Study questions on an antibody Fv against a DUF1918 domain-containing protein

The target is a DUF1918 domain-containing protein from Streptosporangiaceae, with this sequence: MIPGQFTRRDQVAMRRAVVDGTPHRNTAVGEVIGGGHTVNHGTPYVLVCWPGPEGGTDAYHPDRLVRVQRDADGIPRATA
The starting antibody has a heavy chain (HC) and a light chain (LC), each numbered sequentially from 1: VH: EVQLVESGGGLVQPGGSLRLSCAASGFSLRIFVMSWVRQAPGKGLEWVSVILGDDMTDYADSVKGRFTISRHNSKNTLYLQMNSLRAEDTAVYYCARFKQGLDVWGQGTTVTVSS VL: DIVMTQSPSFLSASVGDRVTITCRASQGDIGDDLAWYQQKPGKAPKLLIYAASNLASGVPSRFSGSGSGTEFTLTISSLQPEDFATYYCQQYYNISSLTFGQGTKLEIK

Co-folded model of the target and the binder:
Amino acid sequence: MIPGQFTRRDQVAMRRAVVDGTPHRNTAVGEVIGGGHTVNHGTPYVLVCWPGPEGGTDAYHPDRLVRVQRDADGIPRATA
Amino acid sequence: EVQLVESGGGLVQPGGSLRLSCAASGFSLRIFVMSWVRQAPGKGLEWVSVILGDDMTDYADSVKGRFTISRHNSKNTLYLQMNSLRAEDTAVYYCARFKQGLDVWGQGTTVTVSS
Amino acid sequence: DIVMTQSPSFLSASVGDRVTITCRASQGDIGDDLAWYQQKPGKAPKLLIYAASNLASGVPSRFSGSGSGTEFTLTISSLQPEDFATYYCQQYYNISSLTFGQGTKLEIK
Repeated sequence: MIPGQFTRRDQVAMRRAVVDGTPHRNTAVGEVIGGGHTVNHGTPYVLVCWPGPEGGTDAYHPDRLVRVQRDADGIPRATA
Repeated sequence: EVQLVESGGGLVQPGGSLRLSCAASGFSLRIFVMSWVRQAPGKGLEWVSVILGDDMTDYADSVKGRFTISRHNSKNTLYLQMNSLRAEDTAVYYCARFKQGLDVWGQGTTVTVSS
Repeated sequence: DIVMTQSPSFLSASVGDRVTITCRASQGDIGDDLAWYQQKPGKAPKLLIYAASNLASGVPSRFSGSGSGTEFTLTISSLQPEDFATYYCQQYYNISSLTFGQGTKLEIK
């Protein structure tokens, strides 16, 4: 089970960009492709693939992420 | 051109230390999961260590407590500090980038632990 | 840790043959979080397949992957001389413990 009640293919953004800040059409939206806990310390992580040639694939504590959908203007908005 | 280049391998006595470096070019390593993988002579691939976002790290049981993965983001370089080296640590050490699978590998650096 | 077991460990085949290598996960369903790698002597491994069935960039179409959950296969539809290599599967269901299968050495008859 992926931490933070995320599921594969969820569209996500950084919380500070969407909840704590002002999102735009180009605010990065990534796809959840996995998650788990580190073996060493049991730290929860969510694995996200970010689009585009400058996008990466990295893991984040679930508290740093929020599920999004794009509104009518194409701006990512938190959903749940 | 995306590239990884390992260095720092060599001959060391049991109980010694080495620091391996992996220089990345063509991409920023700080936005990727990065890993070390080793291969003893004539043997298969063995995962060694991983570094994730927020410098979360993990290690194979065989190296836990002796090896430390780290990175220096402004130098775009990944490191593996190896302490208390043993003969069974003798291997070619690869650094690799995870995107979906380990899609970019260096050519490896050889560590030989022998009296 | 999730143990990945490959079968067979050694395979001998002729040019033009269809070759199948299998990989099994020891612990439960890993979804499609499986990669296949090719390694030739003296060289670094090369990614062939990711997400169980997706062909990596630049990989010839004679390579294909299938399976999900606990059992996965790599297929070479028409073996070429340059396919002589060792093949590894790897799970990344837990990105914090990237275990490999023990390898399958493929030799051309």
All structures and binding outcomes below are predictions computed from modelled complexes of target and binder, not measurements.

What happens when the starting antibody, the first parent, takes four swaps at once: HC R30->N and V33->L in CDR-H1, HC D54->T in CDR-H2 and LC S96->R in CDR-L3? This variant is predicted to destabilize the complex by a large margin, so the parent stays. In the parent, HC V33 pairs backbone to backbone with target T57 and packs against target D58, while HC D54 forms a salt bridge with target R64. HC R30 only comes near target D58, and LC S96 lies close to H37, T38, V39 and Y45. The variant has no reliable modelled placement, so its new contacts cannot be read. One possible factor is the long, charged arginine replacing a small serine at LC 96, but four swaps arrived together and none can be singled out.

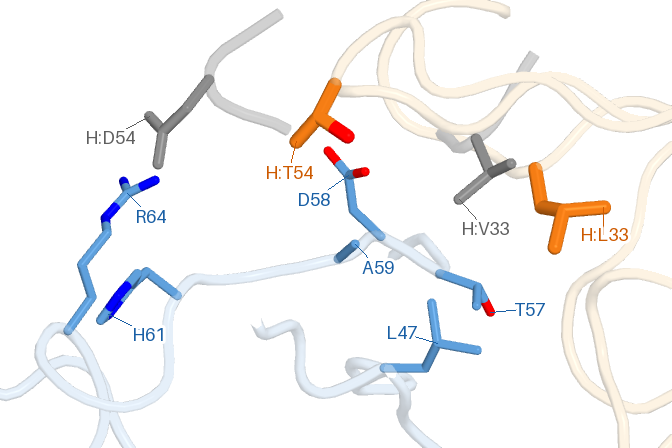
Close-up of HC V33->L and D54->T, with the old side chains in gray, the new ones in orange and target residues including T57, D58 and R64 in blue. Dashes in these pictures mark polar contacts in a single prediction; the text follows the consensus of the predictions, so the two can differ.

What does a single swap in CDR-H1, HC I31->R, do to the same parent? The predicted effect is positive, and this variant becomes the new parent. I31 packs against target G56 and pairs backbone to backbone with target T57. R31 keeps the T57 pairing, and its side chain adds a salt bridge with target E54 and a hydrogen bond to the E54 backbone. The likely reason is charge: a positive side chain now meets a negative one. Because nothing else changed, the gain belongs to this swap.

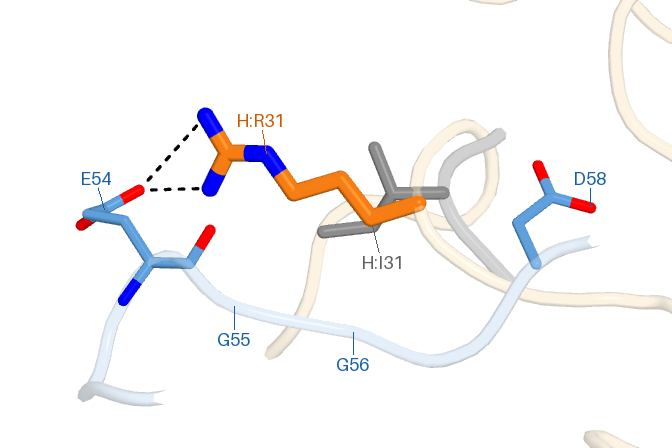
Close-up of HC I31->R beside target residues E54, G55, G56 and D58.

Can the new parent take HC R31->K and F32->N in CDR-H1 together with HC G53->Y in CDR-H2? It scores far below the parent in the predictions, and the parent is kept. The parent's R31 holds E54, F32 packs against target G56, and the backbone of G53 hydrogen-bonds with target D58 and A59. With the variant, the model gives no trustworthy arrangement to compare. Size may matter at position 53, where a large tyrosine replaces a glycine that has no side chain, though the other two swaps could share the blame.

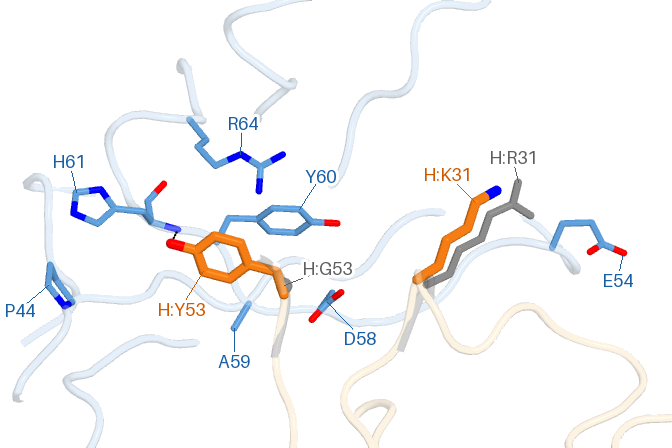
Close-up of HC R31->K and G53->Y, with target residues including E54, D58, A59 and R64.

How does the parent respond to HC S28->T in CDR-H1, HC Q100->R in CDR-H3 and LC G31->Y in CDR-L1? This variant is predicted to stabilize the complex, and all three swaps are carried forward. None of the original residues holds a steady contact with the target. Afterwards HC R100 forms a salt bridge with target E31 and packs against target I33, LC Y31 packs against target R8, and HC T28 still touches nothing steadily. HC L52 loses its packing on Y45, and HC M56 loses its packing on Y60. Opposite charges meeting at target E31 probably help, but the gain is shared among three swaps.

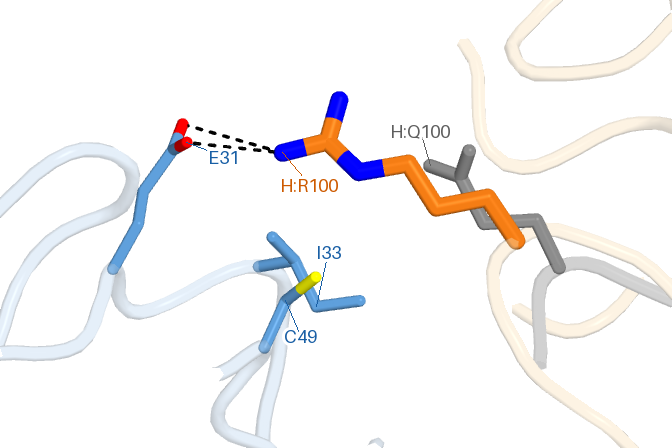
Close-up of HC Q100->R beside target residues E31, I33 and C49.

What if this parent takes HC F32->R in CDR-H1 and HC R100->Q in CDR-H3? The predicted effect is strongly negative, so the parent remains. R32 gains real contacts: a salt bridge with target D58, a hydrogen bond to the E54 backbone, and packing on G56 and D58. Yet the whole modelled arrangement shifts. HC R31 gives up its hydrogen bond to the E54 backbone and its backbone pairing with T57, and now sits near target R64, while Q100 no longer has the salt bridge with target E31. Like charges at R31 and R64 probably count against the variant, a reminder that new contacts can come at the expense of old ones.

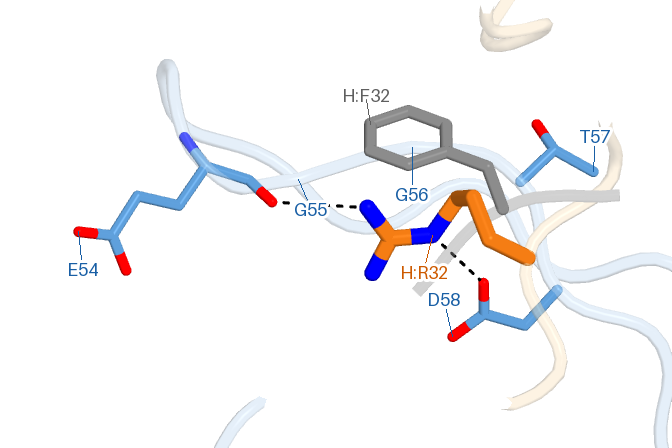
Close-up of HC F32->R, with target residues E54, G55, G56, T57 and D58.

Would the parent tolerate HC R31->Y in CDR-H1, HC D58->N in CDR-H2 and HC F98->A in CDR-H3? No: the complex is predicted to be heavily destabilized, and nothing is carried forward. In the parent, R31 pairs with target E54, the D58 side chain hydrogen-bonds to the backbones of target V39 and N40, and F98 packs against target T57. No dependable placement emerges for the variant. Tyrosine lacks the positive charge that meets E54, which may be part of the loss, but the three swaps cannot be separated.

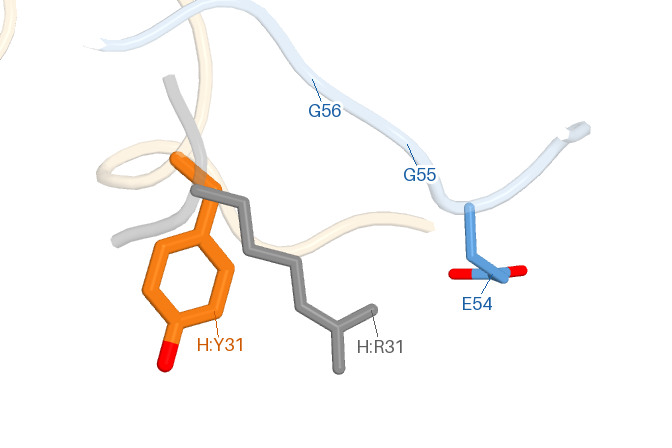
Close-up of HC R31->Y beside target residues E54, G55 and G56.

What follows from HC R31->N in CDR-H1, HC R100->Q in CDR-H3 and LC Y31->G in CDR-L1? The variant scores below the parent in the predictions, by a plain margin rather than a large one, and the parent stands. N31 still hydrogen-bonds to the E54 backbone and keeps its pairing with T57, but it loses the salt bridge and the packing on E54. Q100 has no steady contact where R100 met target E31, and G31 loses the packing on R8. HC M56 regains its packing on Y60. Swapping two charged arginines for neutral residues probably explains much of the drop, though the light-chain swap may add to it.

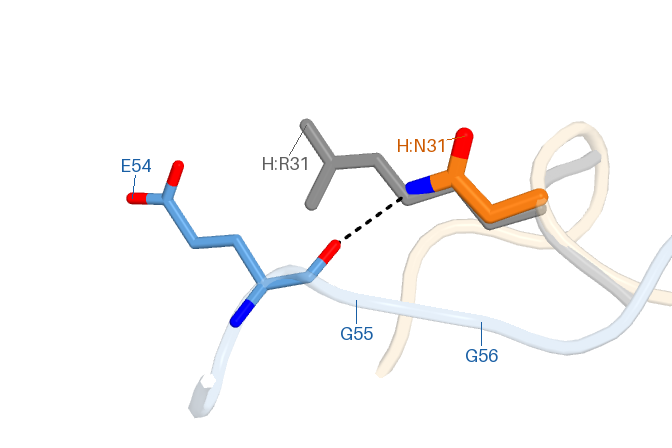
Close-up of HC R31->N beside target residues E54, G55 and G56.

How does the parent fare with HC R30->S in CDR-H1, HC F98->A in CDR-H3, LC Y31->H in CDR-L1 and LC N94->L in CDR-L3? It is predicted to lose a great deal of stability, and the parent is unchanged. HC F98 packs against target T57, LC Y31 packs against target R8, and LC N94 hydrogen-bonds to target Y45, while HC R30 merely approaches target D58. The variant's model is too uncertain to show what replaces them. The small alanine at HC 98 offers much less surface than phenylalanine, a plausible factor here and in the earlier variant that carried the same swap, but it has company both times.

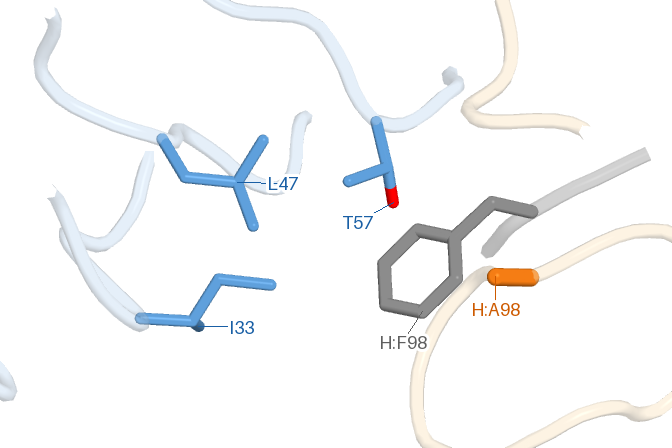
Close-up of HC F98->A beside target residues I33, L47 and T57.

What do HC M56->S in CDR-H2 and LC D32->E in CDR-L1 do? Together they are predicted to stabilize the complex, and the pair joins the parent. M56 packs on target T38 and T43, and S56 gives that up without a steady replacement. LC D32 touches nothing steadily, whereas E32 forms a salt bridge with target R9. Elsewhere, HC R100 packs on C49, the LC Y93 backbone hydrogen-bonds to Y45, and the LC N94 side chain hydrogen-bonds to the H37 backbone. In exchange, HC V33 loses packing on D58, HC L52 loses packing on A59, and HC D54 loses its salt bridge with R64. The new pairing of opposite charges at R9 is the likeliest help, though the two swaps were not separated.

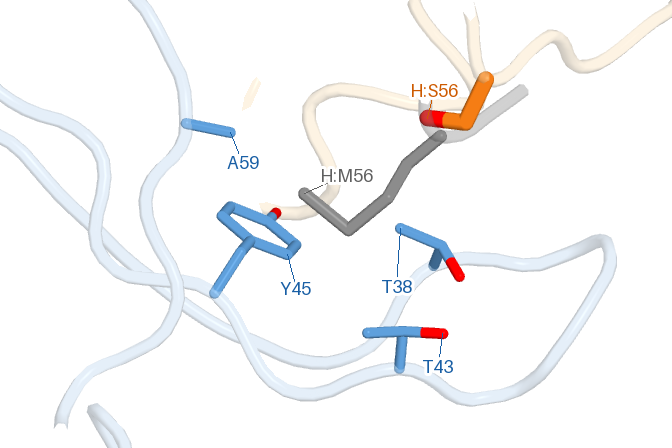
Close-up of HC M56->S, with target residues T38, T43, Y45 and A59.

Does the parent accept HC T57->W in CDR-H2, LC Y31->K and D33->Y in CDR-L1, and LC I95->V in CDR-L3? The predicted effect is negative and large, so the parent holds. LC Y31 packs against target R8, and LC D33 forms a salt bridge with it. LC I95 packs on Y45 and L47, and its backbone hydrogen-bonds to Y45; HC T57 only approaches N40. The variant yields no firm model. Around positively charged R8, it removes a negative side chain and adds a positive one, which probably hurts, although the tryptophan and the valine came along too.

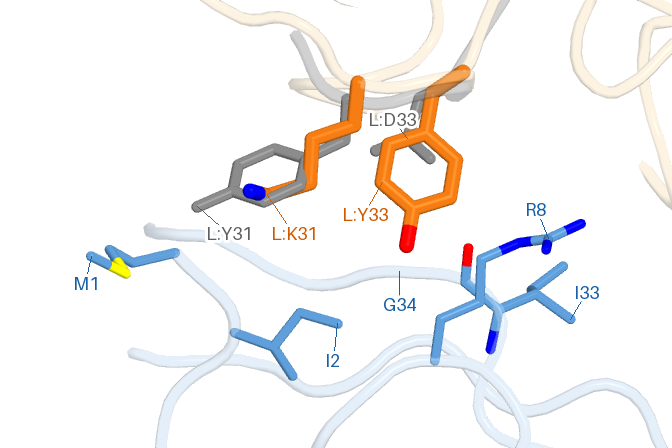
Close-up of LC Y31->K and D33->Y, with target residues including M1, R8 and I33.

What is the result of HC G53->Y and D58->L in CDR-H2, LC E32->D in CDR-L1 and LC N94->A in CDR-L3? The variant falls far below the parent in predicted binding, and the parent carries on. The parent's HC G53 makes a backbone hydrogen bond to target D58, and the side chain of HC D58 hydrogen-bonds to the backbones of V39 and N40. LC E32 forms its salt bridge with R9, and the LC N94 side chain reaches the H37 backbone. No settled placement is modelled for the variant. Leucine and alanine side chains cannot hydrogen-bond, so two polar links are probably lost, but the tyrosine at HC 53 is also under suspicion.

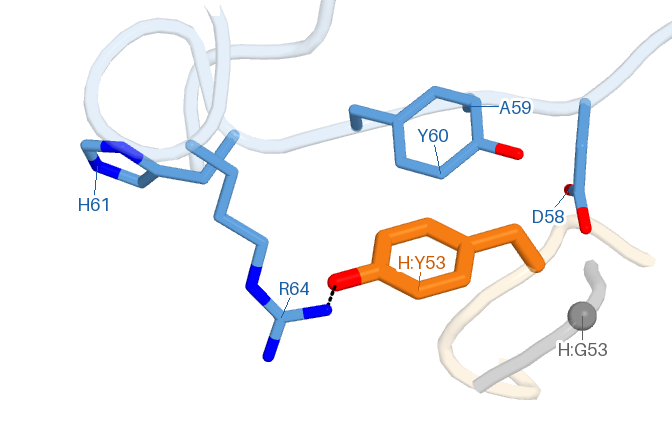
Close-up of HC G53->Y, with target residues including D58, A59 and R64.

What about HC V33->I in CDR-H1, HC L52->E in CDR-H2, and LC S96->D and S97->A in CDR-L3? These are predicted to destabilize the complex, plainly but not drastically, and the parent stays. I33 keeps the backbone pairing with T57 and adds packing on target D58. E52, however, places a negative charge near target D58. LC D96 keeps the hydrogen bond to the V39 backbone but loses packing on T38, and A97 loses its slight proximity to V39. HC D58 swaps its hydrogen bonds to the V39 and N40 backbones for one to N40 itself, while LC Y31 gains a hydrogen bond to the M1 backbone and LC E32 packs on R8. Repulsion between E52 and target D58 is a reasonable suspect among the four swaps.

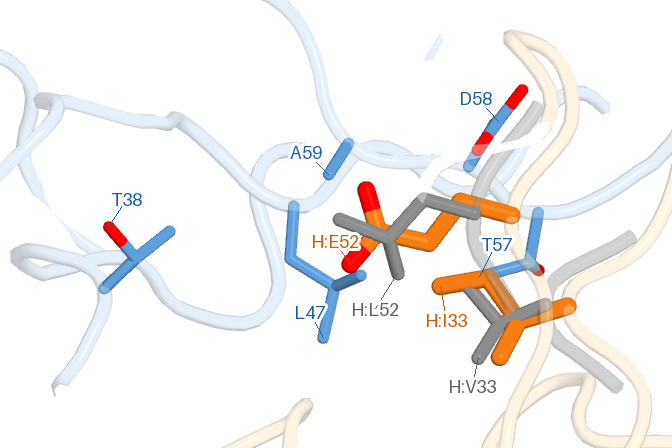
Close-up of HC V33->I and L52->E, with target residues including T38, T57, D58 and A59.

Does it matter if HC L29->I and V33->I in CDR-H1 are combined with LC L98->M in CDR-L3? Barely: the variant is predicted to be about neutral, and the parent is retained. I33 again keeps its pairing with T57 and packs on target D58, while positions HC 29 and LC 98 have no steady contact before or after. The LC Y93 backbone loses its hydrogen bond to Y45, LC N94 loses the one to the H37 backbone, and LC S96 loses packing on T38. All three swaps exchange one nonpolar side chain for another, which fits a small effect, but the contacts alone would not have foretold it.

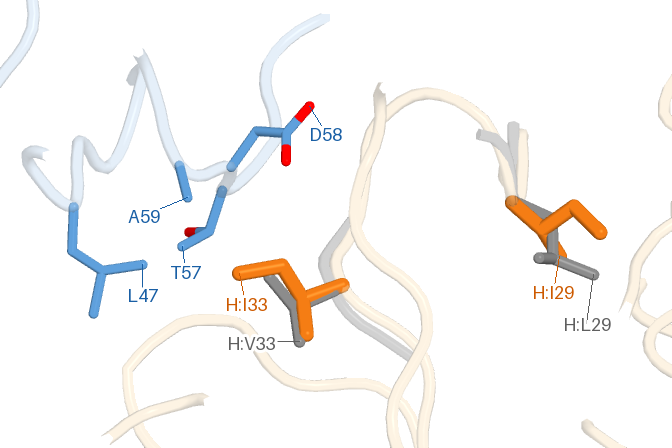
Close-up of HC L29->I and V33->I, with target residues L47, T57, D58 and A59.

How do HC F32->S and V33->G, neighbors in CDR-H1, affect the parent? They are predicted to destabilize the complex severely, and neither is kept. F32 packs against target G56, and V33 pairs backbone to backbone with T57. The variant's model offers no confident arrangement. Both swaps strip away nonpolar bulk, a likely cause, although their separate shares are unknown.

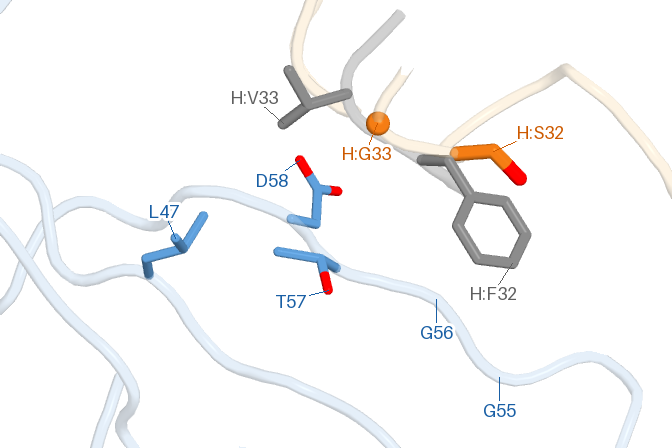
Close-up of HC F32->S and V33->G, with target residues including G56, T57 and D58.

What if the parent takes HC D54->S in CDR-H2, LC D29->S in CDR-L1, LC N54->S in CDR-L2 and LC L98->M in CDR-L3? The predicted effect is positive, and the variant becomes the parent. Curiously, none of the four positions holds a steady contact before or after; HC 54 merely stays near target D58. Elsewhere, HC L52 packs on A59 again and HC S56 hydrogen-bonds to N40, while the LC Y93 backbone loses its link to Y45 and LC S96 its packing on T38. These contacts do not clearly explain the gain, and no single swap can claim it.

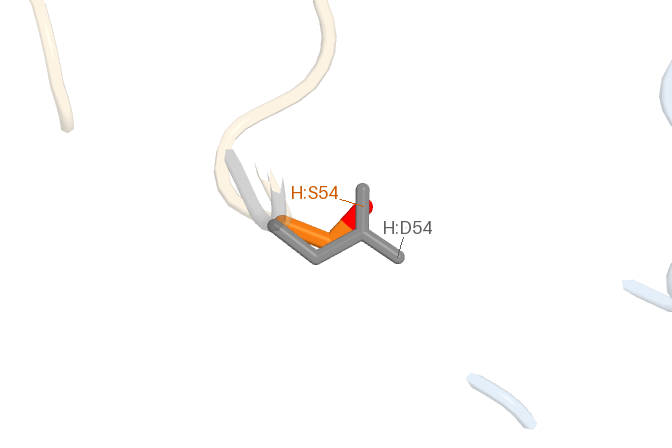
Close-up of HC D54->S, where no target residue is close enough to be drawn.

Can HC F32->H in CDR-H1, HC K99->M in CDR-H3 and LC D33->L in CDR-L1 be absorbed? They score far below the parent in the predictions, so it remains. The heavy-chain contacts look almost intact: H32 still packs on G56, and M99 keeps its backbone hydrogen bond to T57 while also packing on G56. LC L33 packs on R8 but loses the salt bridge, though LC E32 gains one there. HC R31 loses packing on E54, and LC N94 and S96 lose their hydrogen bonds to the H37 and V39 backbones. An uncharged leucine facing R8 may contribute, but the listed contacts do not fully account for so large a drop.

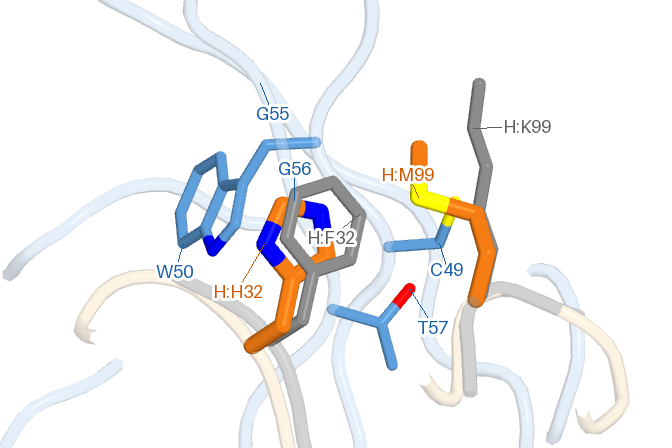
Close-up of HC F32->H and K99->M, with target residues including C49, G56 and T57.

What do HC S56->M in CDR-H2, HC R100->Q in CDR-H3 and LC S29->D in CDR-L1 bring? The complex is predicted to be less stable, by a plain margin, and the parent is kept. M56 packs on T43 but loses the serine's hydrogen bond to N40, and the HC T57 backbone loses its own hydrogen bond to N40. Q100 stays near I33 and C49 without the salt bridge to target E31. LC D29 touches nothing steadily, and LC S96 regains packing on T38. Glutamine carries no charge to pair with target E31, which probably matters, but the swap at HC 56 may weigh in as well.

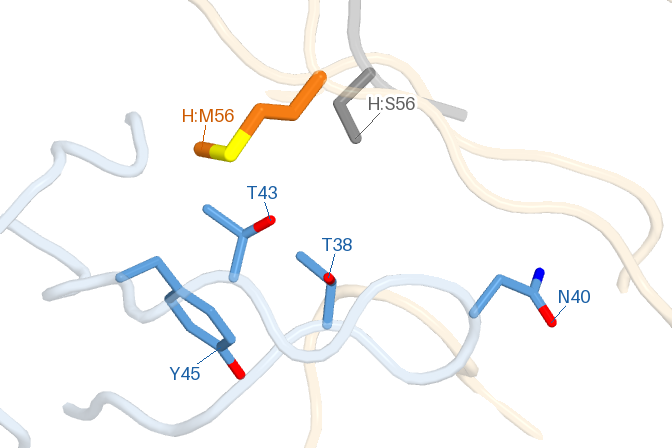
Close-up of HC S56->M, with target residues T38, N40, T43 and Y45.

And what of HC K99->N in CDR-H3 with LC Y93->F and S97->K in CDR-L3? The predicted change is negligible, and the parent stays as it is. N99 hydrogen-bonds to T57, where K99 used its backbone to do so. LC F93 stays loosely near R8, G35 and Y45, LC K97 now packs on V39, and HC F32 adds packing on T57. Keeping a hydrogen bond to T57 probably helps make the exchange harmless.

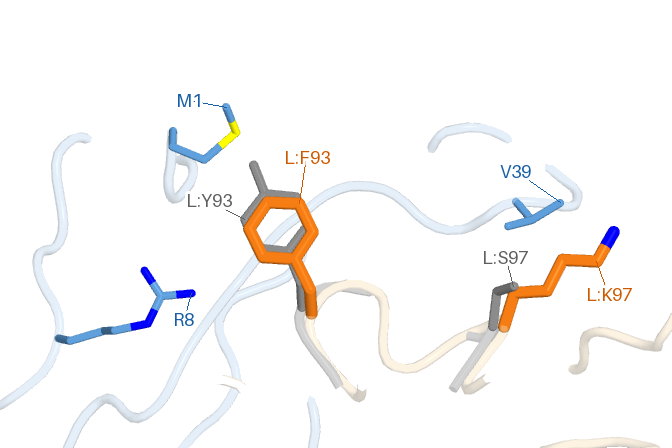
Close-up of LC Y93->F and S97->K, with target residues M1, R8 and V39.

The best design overall is therefore the parent that carries HC S54 and LC S29, S54 and M98 along with the earlier gains, and it is predicted to bind far better than the starting antibody: VH: EVQLVESGGGLVQPGGSLRLSCAASGFTLRRFVMSWVRQAPGKGLEWVSVILGSDSTDYADSVKGRFTISRHNSKNTLYLQMNSLRAEDTAVYYCARFKRGLDVWGQGTTVTVSS VL: DIVMTQSPSFLSASVGDRVTITCRASQGSIYEDLAWYQQKPGKAPKLLIYAASSLASGVPSRFSGSGSGTEFTLTISSLQPEDFATYYCQQYYNISSMTFGQGTKLEIK

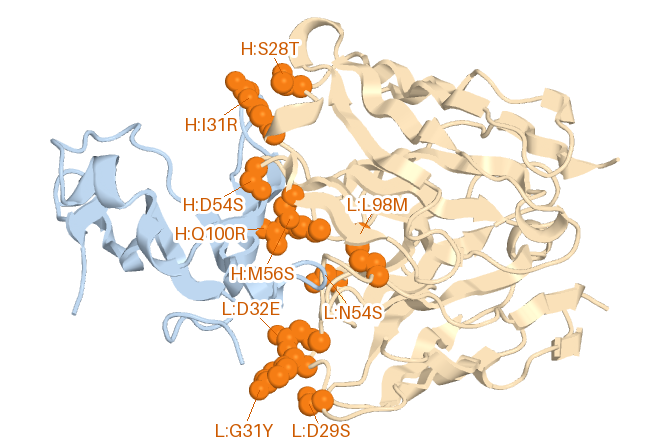
The whole final complex, with the target in pale blue, the binder in pale orange, and the side chains that differ from the start shown as orange spheres.

What, then, does this target want from a binder? The predictions favor charge matched to charge. On the heavy chain, that means arginine at 31 for target E54, the one gain isolated by a single swap, and arginine at 100 for target E31; glutamine at 100 appears only in variants that lose ground. On the light chain, acidic residues at 32 and 33 suit target R9 and R8, with tyrosine at 31 packing beside them.

Between these charged contacts, the predictions favor phenylalanine at HC 32 and 98, valine or isoleucine at HC 33, glycine at HC 53, and aspartate at HC 58 for the backbones of V39 and N40. Every replacement tried at HC 32, 53, 58 and 98 came in a variant that scored far lower, but always with other swaps, so these are strong suspicions rather than proofs. Asparagine at LC 94 and isoleucine at LC 95 deserve the same cautious respect. HC 99 looks more forgiving, provided a hydrogen bond to T57 survives.

What the predictions advise against is removing a charge that has a partner, setting a negative side chain beside target D58 from HC 52, or crowding glycine 53 with a large ring. They also counsel modesty: some gains came from positions that never touch the target, and a new contact is no guarantee of a better complex.